# Side-chain swaps in a minibinder against the TEP1 phosphatase domain

A protein surface that mixes charged and hydrophobic groups poses an awkward chemical problem: a binder must cover the nonpolar parts without stripping water from charges that it leaves unpaired. Such a surface occurs on the tensin-type phosphatase domain of TEP1, a probable phosphatidylinositol 3,4,5-trisphosphate 3-phosphatase from Saccharomyces cerevisiae, where lysines and arginines lie among tyrosines and methionines.

The target sequence is: KTKNDIGLRLDISYILVNLIVCSYPVNTYPKLLYRNSLDDLILFLTVYHGKGNFRIFNFRGEKEDSDYKDNDLIGIAAKFESKDFEIQELRSTLINDGKIPISPIDLETRTLVEEETNNVICERIGWLDHFPPPFELLEEIVDGIENYLSVSKNRVAVLHCRMGKGRSGMITVAYLMKYLQCPLGEARLIFMQARFKYGMTNGVTIPSQLRYLRYHEFFITHE

The starting design, a helical minibinder of 94 residues, is: GDYEKEEKMHDFRDIAAEKVDKLMKKKGLTPKQRKKGFLRLIAIMDDFLKKGILDVKLLFKVMKKEMKDYMKGYGAKEETEKIFDETLEKVLNN

Backbone model:
């Protein structure tokens, strides 16, 4: 984890300006001492990207007693709604310091979106660790990420599994292949360089995940 | 590969931390005393990751020694050793 401009320590990596991969967040002690805080992650996303401009894609299929719930997210959203003035002041400071870019177009365009049906904070699309998802699900996830992101340049997708390296890496690579038209090898390298520390690993390495990425390659290049 | 080795280190820390937290509460350690003990383990894990040392058996040895030394003052040296030994066995047998 590294400290950001607002003093939060998070294990997150920007793969693209609008695509974030992180380790799974927690809201229980003692894991709060060393894993990503769910509160801190939502605060970071709210400050840096704005309320309503982020969606979490949760790929954990294994269920643990300590996993966060939808009610936890609802409670955190309500807490930050009550602190909106403080958050907007902090955001303004970061904008003035050049830490958050502003698009002039985006200042005008968001008045027509229905809030409740469009404000899904987290999609739970989990499968077992060390396995690929069913192939149809892989394509649905990748397309779902693009569908969310394509609505606004301000939107960010946040992908996590357990460590933000295996399952999240597979989905990241598949997305880069389909929507940025990166060859498999380049997409793996982009993810590795963004998410892994120097000299530690070779990125997506699980054979069945790589095999499904080859199927994905065939699917997107043949009609 | 390397992320599987790192994953075992995270698993070891998670399981050990939960069991040690329960032991600290049973022994009456204050929240400040419990946090002080955990900060030592967190520092060890961070150092291993910074140096690229992805060896759960070595992590186990270093963390066990540090936490045994800390818990000795609370009469829990042997219980701490048991927690770490059982946790390593569980992680290696997964």
């Amino acid at each position: 984890k590294t400290k950001n401009d607002i003093g939060l320590r998070l294990d997150i990596s920007y793969i693209l300006v609008n695509l974030i991969v992180c380790s799974y967040p927690v809201n229980t002690y003692p894991k709060l001492l060393y894993r990503n805080s769910l509160d801190d992650l939502i605060l970071f996303l709210t400050v840096y990207h704005g309320k309503g401009n982020f969606r979490i894609f949760n790929f954990r299929g294994e269920k643990e007693d300590s996993d966060y719930k939808d009610n936890d997210l609802i409670g955190i959203a309500a807490k930050f709604e009550s602190k909106d003035f403080e958050i907007q002041e902090l955001r303004s400071t970061l904008i003035n310091d050049g830490k958050i870019p502003i698009s002039p177009i985006d200042l005008e365009t968001r008045t027509l979106v229905e809030e409740e049906t469009n404000n899904v904070i987290c999609e739970r699309i989990g499968w077992l660790d060390h396995f690929p998802p069913p192939f149809e699900l892989l394509e649905e996830i990748v397309d779902g990420i693009e569908n969310y992101l394509s609505v606004s340049k301000n939107r960010v997708a946040v992908l996590h599994c357990r460590m933000g390296k295996g399952r999240s890496g597979m989905i990241t690579v598949a997305y880069l292949m389909k929507y940025l038209q990166c060859p498999l090898g380049e997409a793996r390298l982009i993810f590795m360089q963004a998410r892994f520390k120097y000299g530690m690993t070779n990125g997506v390495t699980i054979p069945s995940q790589l095999r499904y990425l080859r199927y994905h390659e065939f699917f997107i290049t043949h009609e | 590969g390397d992320y599987e080795k790192e994953e075992k280190m995270h698993d070891f820390r998670d399981i050990a931390a939960e069991k040690v937290d329960k032991l600290m509460k049973k022994k009456g350690l204050t929240p400040k005393q419990r946090k002080k003990g955990f900060l030592r383990l967190i520092a060890i894990m961070d150092d291993f990751l910074k140096k690229g040392i992805l060896d759960v058996k070595l992590l186990f040895k270093v963390m066990k020694k540090e936490m045994k030394d800390y818990m000795k003052g609370y009469g829990a040296k042997e219980e701490t050793e048991k927690i770490f030994d059982e946790t390593l066995e569980k992680v290696l047998n997964n």

All structures and binding effects described here are computed, and none is measured. Each mutant is built from and compared with the best design so far, called the template.

## R13L and K35E

In the binder's first helix, Arg13 rests on target Tyr34, close to the like charge of target Arg35. Binder Lys35, in the second helix, only grazes target Tyr29. With leucine and glutamate in their places, the mutant is more likely to bind, by the model, and becomes the template.

Leu13 keeps the Tyr34 contact, Glu35 lies against target Leu33, and binder His10 gains hydrogen bonds to target Arg35. Removing positive charge near a basic surface probably helps, although neither swap is tested alone.

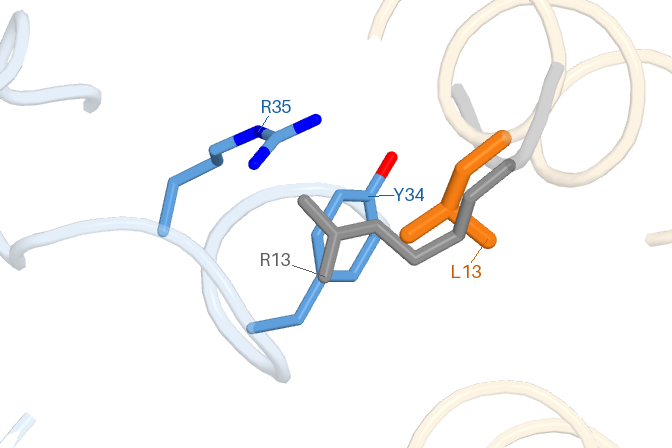
R13L beside target Tyr34 and Arg35, with the old side chain in gray, the new one in orange and target residues in blue. In every panel, a dashed line is a polar contact in that particular model; only those that persist from model to model count as bonds in the text.

## H10W and A17M

Both swaps enlarge first-helix residues. His10 hydrogen-bonds to target Arg35 and Arg162 and touches Met163, while Ala17 meets target Tyr34. The model finds binding about as likely as before, so the template stays.

Trp10 lies against target Tyr34, Arg35 and Met163, and Met17 adds target Pro30. The wider packing may simply offset the lost hydrogen bonds.

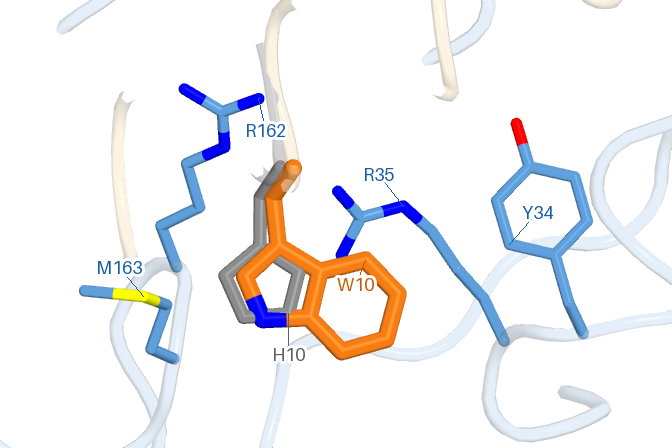
H10W with target Tyr34, Arg35, Arg162 and Met163.

## L49Y and K50D

Leu49 and Lys50, in the binder's second helix, both brush target Lys197, and Leu49 also skims Met200. Swapping them for tyrosine and aspartate makes binding less likely, by the model, and the pair is dropped.

Tyr49 makes a backbone hydrogen bond with Lys197 and Asp50 forms a salt bridge to it, but binder His10 loses its backbone hydrogen bond with target Arg35. New polar contacts at the rim may barely repay the cost of displacing water.

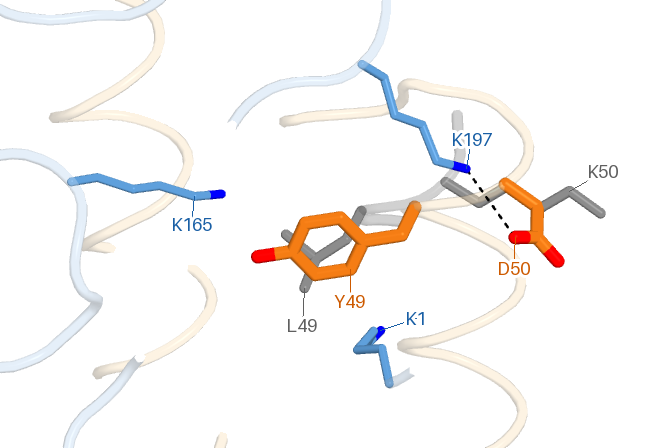
L49Y and K50D with target Lys1, Lys165 and Lys197.

## D14E, A17W and E35W

Asp14, in the first helix, forms salt bridges with target Arg35 and Arg162, hydrogen-bonds to Tyr34 and touches Lys31. It becomes glutamate, while tryptophans replace binder Ala17 and Glu35, which contact target Tyr34 and Leu33 respectively. By the model, this mutant is far less likely to bind, and it is discarded.

The binder can no longer be placed reliably. A displaced carboxylate or crowding by either indole ring could be responsible.

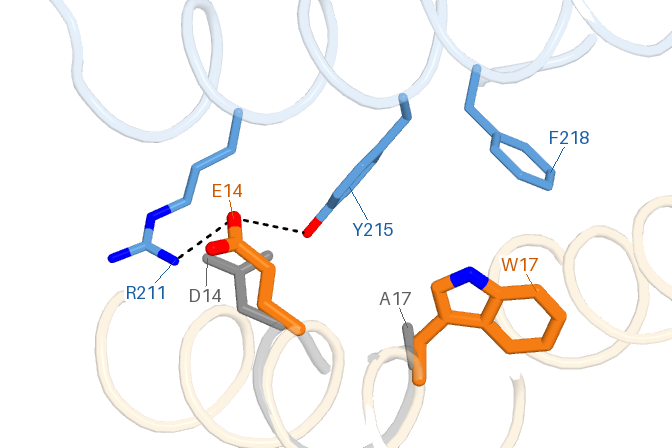
D14E and A17W, with the old binder laid onto the new pose, beside target Arg211, Tyr215 and Phe218.

## E7V and I42Y

Glu7, in the first helix, hydrogen-bonds to target His130 but sits near the like charge of Asp129. Ile42, in the second, touches target Leu33 and Tyr34. Valine and tyrosine here leave the modelled likelihood of binding essentially unchanged, and neither is kept.

Val7 gives up both the repulsion and the hydrogen bond for contact with target Met163, while Tyr42 retains only Tyr34. Gains and losses plausibly cancel.

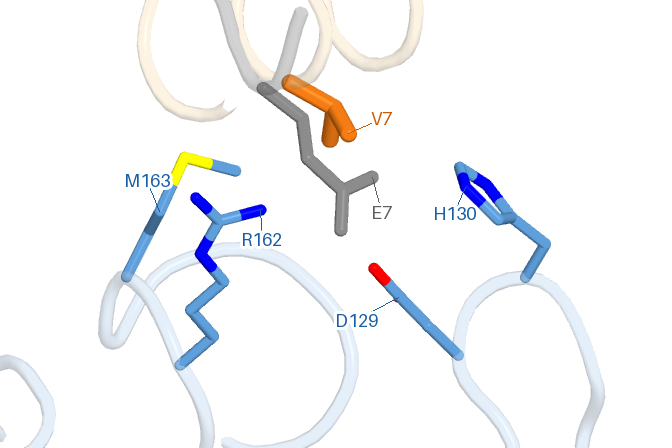
E7V with target Asp129, His130, Arg162 and Met163.

## L13W and K50Y

Aromatic rings replace binder Leu13, which rests on target Tyr34, and binder Lys50, which just reaches target Lys197. The mutant is about as likely to bind as the template, by the model, and is not adopted.

Trp13 still meets Tyr34, and Tyr50 remains marginal to Lys197. Neither ring finds a new partner, which may explain why the extra bulk earns nothing.

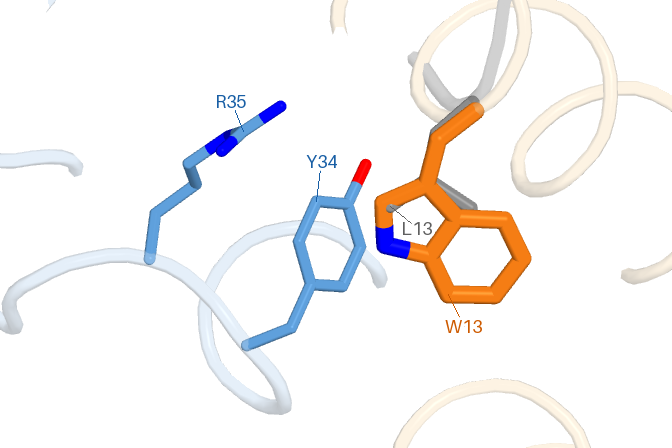
L13W with target Tyr34 and Arg35.

## E6W and E7W

Two adjacent first-helix glutamates become tryptophans. Glu6 forms a salt bridge with target Lys165, and Glu7 hydrogen-bonds to target His130. Binding becomes far less likely, by the model, so both glutamates stay.

Trp6 lies against target Met163 and Lys165, while Trp7 hydrogen-bonds to target Asp129 and touches His130 and Arg162. These contacts apparently cannot make up for losing a salt bridge and two negative charges beside a basic loop.

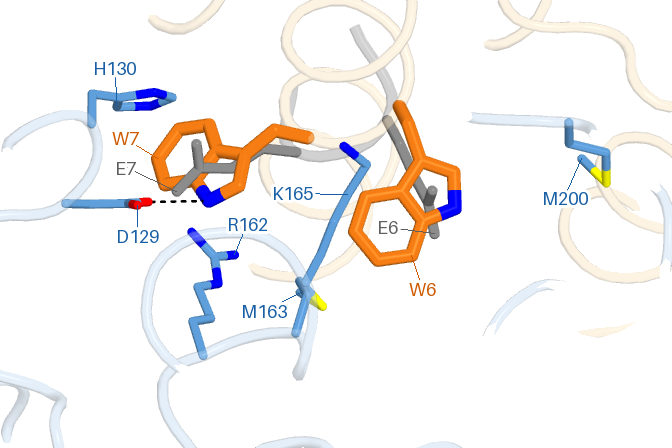
E6W and E7W with target Asp129, His130, Arg162, Met163, Lys165 and Met200.

## H10D and L54F

Binder His10, which contacts target Arg35, Arg162 and Met163, becomes aspartate. Leu54, a binder loop residue that hardly reaches target Met200, becomes phenylalanine. The model judges the mutant less likely to bind, and the template stands.

Asp10 forms salt bridges with both arginines and Phe54 settles against Met200, so the new contacts do not explain the decline. Possibly Asp10 competes with binder Asp14, which pairs with the same arginines and now loses contact with target Lys31.

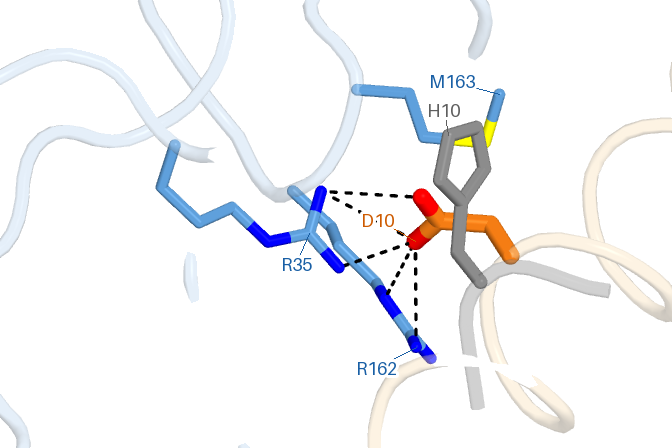
H10D with target Arg35, Arg162 and Met163.

## Y3N and D14E

Tyr3, early in the first helix, hydrogen-bonds to target Asp129 and lies against His130, Lys165 and Gly166. It shrinks to asparagine, while binder Asp14, the partner of target Arg35 and Arg162, lengthens to glutamate. This pair is far less likely to bind, by the model, and is set aside.

No dependable pose emerges. The recurrence of D14E suggests that side-chain length matters there, but loss of the tyrosine ring could also account for the result.

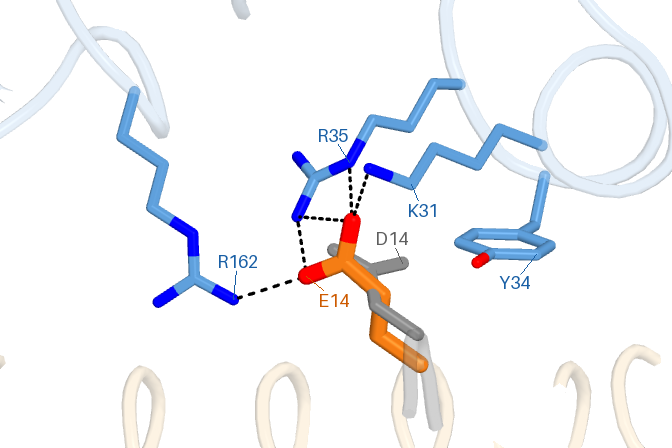
D14E with target Lys31, Tyr34, Arg35 and Arg162.

## H10Y and D14Y

Tyrosines replace binder His10 and Asp14, which sit one helical turn apart and both engage target Arg35 and Arg162. The modelled likelihood of binding falls steeply, and the template is retained.

Again the binder's placement is uncertain. All three mutants that alter Asp14 behave this way, which points to a need for its short carboxylate, though each carries other swaps.

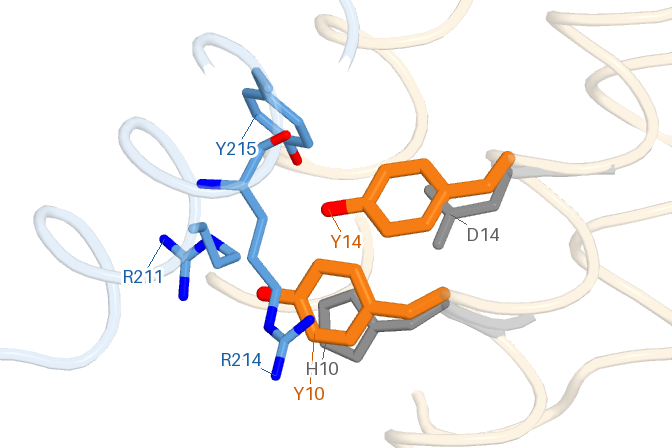
H10Y and D14Y, with the old binder laid onto the new pose, beside target Arg211, Arg214 and Tyr215.

## H10W, P31L and L49W

Binder His10, hydrogen-bonded to target Arg35 and Arg162, becomes tryptophan. In the second helix, leucine replaces Pro31, which skims target Tyr29, and tryptophan replaces Leu49, which skims target Lys197 and Met200. By the model, binding is about equally likely, and nothing is carried forward.

Trp10 covers target Tyr34 and Met163, Leu31 meets Tyr29, and Trp49 touches Met200 and makes a backbone hydrogen bond with Lys197. The added contacts may only balance the histidine's lost hydrogen bonds.

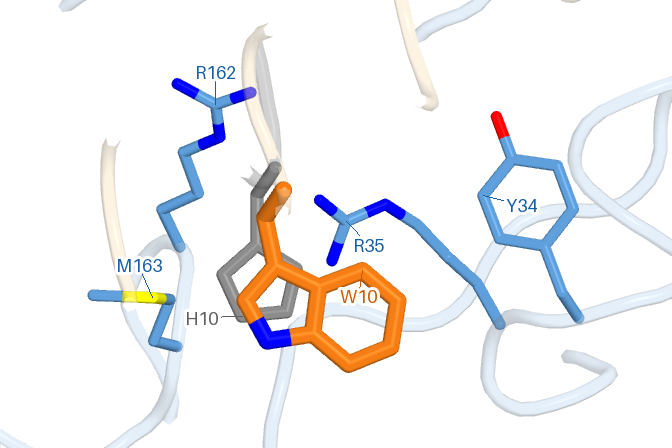
H10W with target Tyr34, Arg35, Arg162 and Met163.

## A17L and K50S

Binder Ala17, against target Tyr34, grows to leucine, and binder Lys50, in faint contact with target Lys197, shrinks to serine. The result is less likely to bind, by the model, and is not kept.

Leu17 reaches only Tyr34, Ser50 has no lasting contact, and binder His10 loses its backbone hydrogen bond with target Arg35. The branched leucine may add bulk without a useful fit.

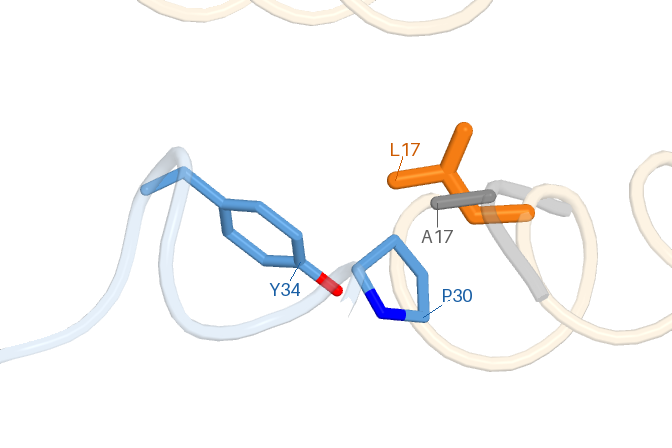
A17L with target Pro30 and Tyr34.

## A17M and E18D

Here binder Ala17, on target Tyr34, becomes methionine, and its first-helix neighbour Glu18, which grazes target Pro30, becomes aspartate. The model rates this mutant slightly more likely to bind, making it the new template.

Met17 spans Pro30 and Tyr34, while Asp18 only brushes target Pro30 and Lys31. A flexible, unbranched chain may suit this patch, although A17M gave no net gain alongside H10W and cannot take sole credit.

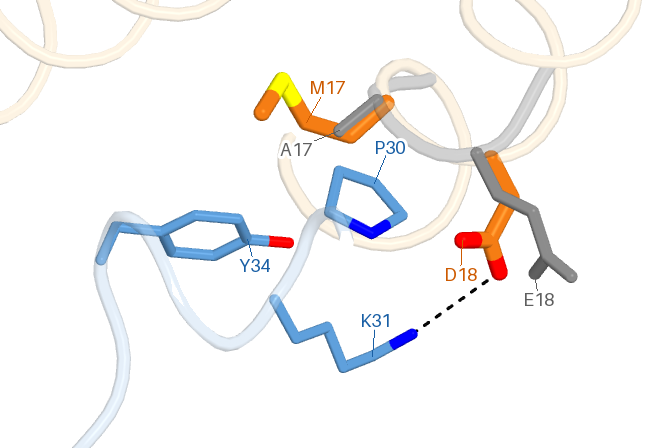
A17M and E18D with target Pro30, Lys31 and Tyr34.

## H10W and K50E

In this template, His10 hydrogen-bonds to target Arg35 and touches Met163, while binder Lys50 has no persistent partner. With tryptophan and glutamate at these positions, binding is slightly more likely, by the model, and both swaps are kept.

Trp10 lies across target Tyr34, Arg35 and Met163, and Glu50 just reaches target Tyr198. Binder Tyr3 gains a hydrogen bond to target Asp129 and contacts with His130 and Met163. Since earlier H10W mutants made no difference, the small gain may reflect the charge reversal or the combination.

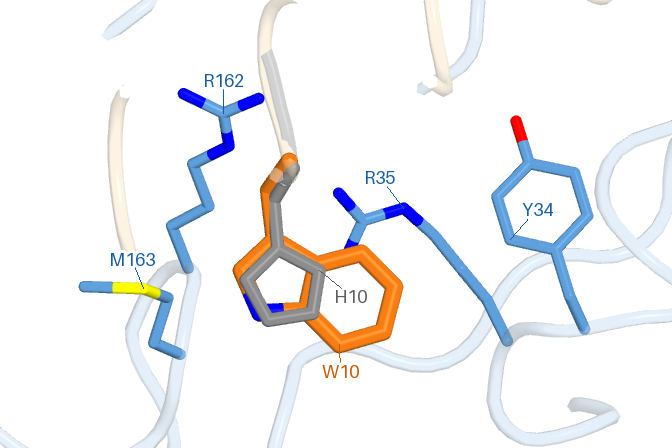
H10W with target Tyr34, Arg35, Arg162 and Met163.

## M17L and E50S

Binder Met17, which covers target Pro30 and Tyr34, becomes leucine, and binder Glu50, at the edge of target Tyr198, becomes serine. By the model, the mutant is less likely to bind, so the template is unchanged.

Leu17 loses Pro30, and Ser50 makes no stable contact. Leucine's shorter reach is a plausible cause, but both mutants with Leu17 also carry Ser50, so their effects cannot be separated.

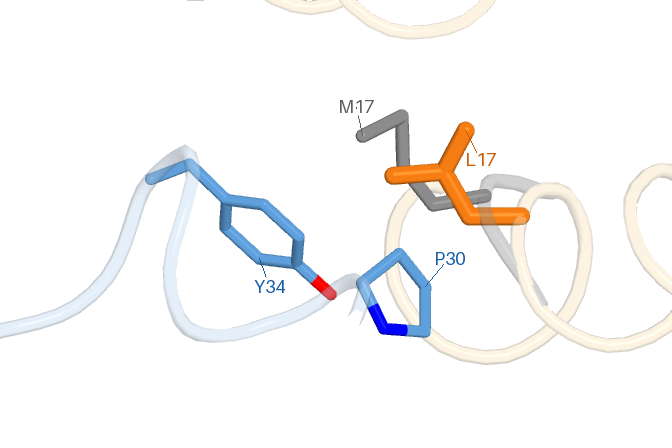
M17L with target Pro30 and Tyr34.

## F38L, M67L and E78K

Phe38, in the second helix, rests on target Tyr29, Pro30 and Leu33. Met67 and Glu78, in the binder's third and fourth helices, make no regular contact with the target. Two leucines and a lysine, respectively, yield a mutant that is more likely to bind, by the model, and it becomes the template.

Leu38 keeps Tyr29 and Leu33, binder Asp21 gains contact with Tyr29, and Leu67 and Lys78 stay out of the interface. The smaller residue may fit better now that binder Met17 covers Pro30, but the other swaps could act through the binder's fold.

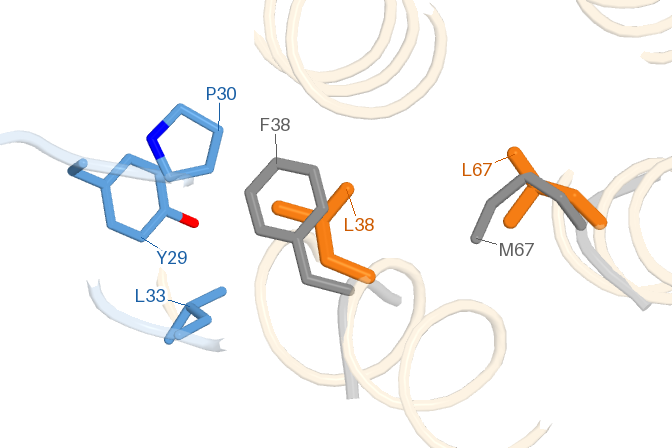
F38L and M67L with target Tyr29, Pro30 and Leu33.

## D2Y and E7W

In the first helix, Asp2 touches target Thr201, and Glu7 hydrogen-bonds to target His130 near Asp129. Replacing them with tyrosine and tryptophan leaves the mutant less likely to bind, by the model, and neither swap is retained.

Tyr2 hydrogen-bonds to target Lys165 and touches Phe196, Met200 and Thr201. Trp7 hydrogen-bonds to Asp129 and meets target His130, Arg162 and Met163, but binder Met17 loses target Pro30. As with E6W and E7W, the loss of two acids may outweigh the added packing.

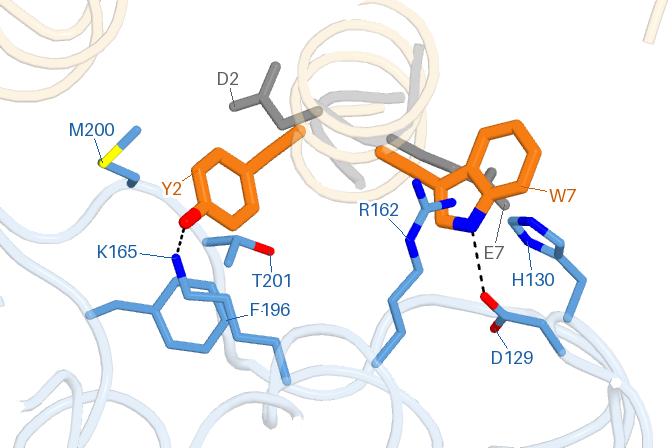
D2Y and E7W with target Asp129, His130, Arg162, Lys165, Phe196, Met200 and Thr201.

## The resulting design and its interface

The best design overall carries H10W, R13L, A17M, E18D, K35E, F38L, K50E, M67L and E78K. By the model, it is far more likely to bind than the starting design, and its interface is predicted with confidence.

Its sequence is: GDYEKEEKMWDFLDIAMDKVDKLMKKKGLTPKQREKGLLRLIAIMDDFLEKGILDVKLLFKVMKKELKDYMKGYGAKKETEKIFDETLEKVLNN

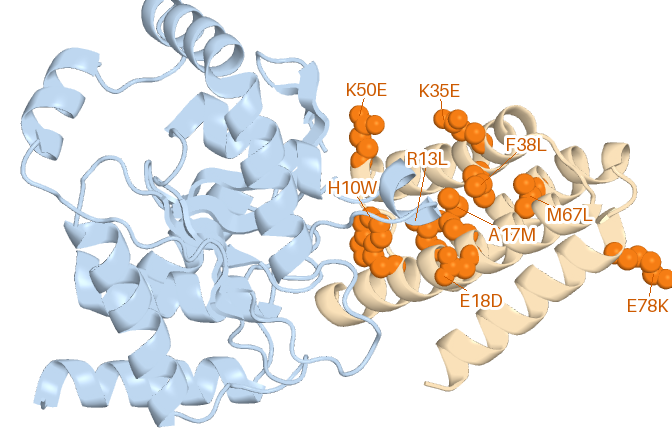
The whole final complex, with the target in pale blue, the binder in pale orange and side chains that differ from the start as orange spheres.

The predictions favor a first helix that presents acids to the target's basic loops. Binder Asp14 pairs with target Arg35 and Arg162, binder Asp11 with Arg162, and binder Glu6 with target Lys165. Among these acids, the binder's Tyr3 ring contacts the target around Asp129, His130 and Gly166, while position 10 accepts histidine or tryptophan against target Met163.

Over the target's patch of Tyr29, Pro30, Leu33 and Tyr34, the predictions favor medium-sized hydrophobic side chains: Leu13, Met17, Leu38 and Ile42 of the binder, with its Glu35 alongside. Larger aromatics at positions 13 and 42 bring no evident gain.

Because the swaps come in groups, the cautions remain inferences. The predictions disfavor replacing binder Asp14, placing positive charge at positions 13 and 35, adding an acid at position 10, combining Leu17 with Ser50, and trading pairs of acids early in the first helix for aromatics. At this site, additional contacts alone are a poor guide to predicted binding, and matching charge and side-chain size appears to matter more.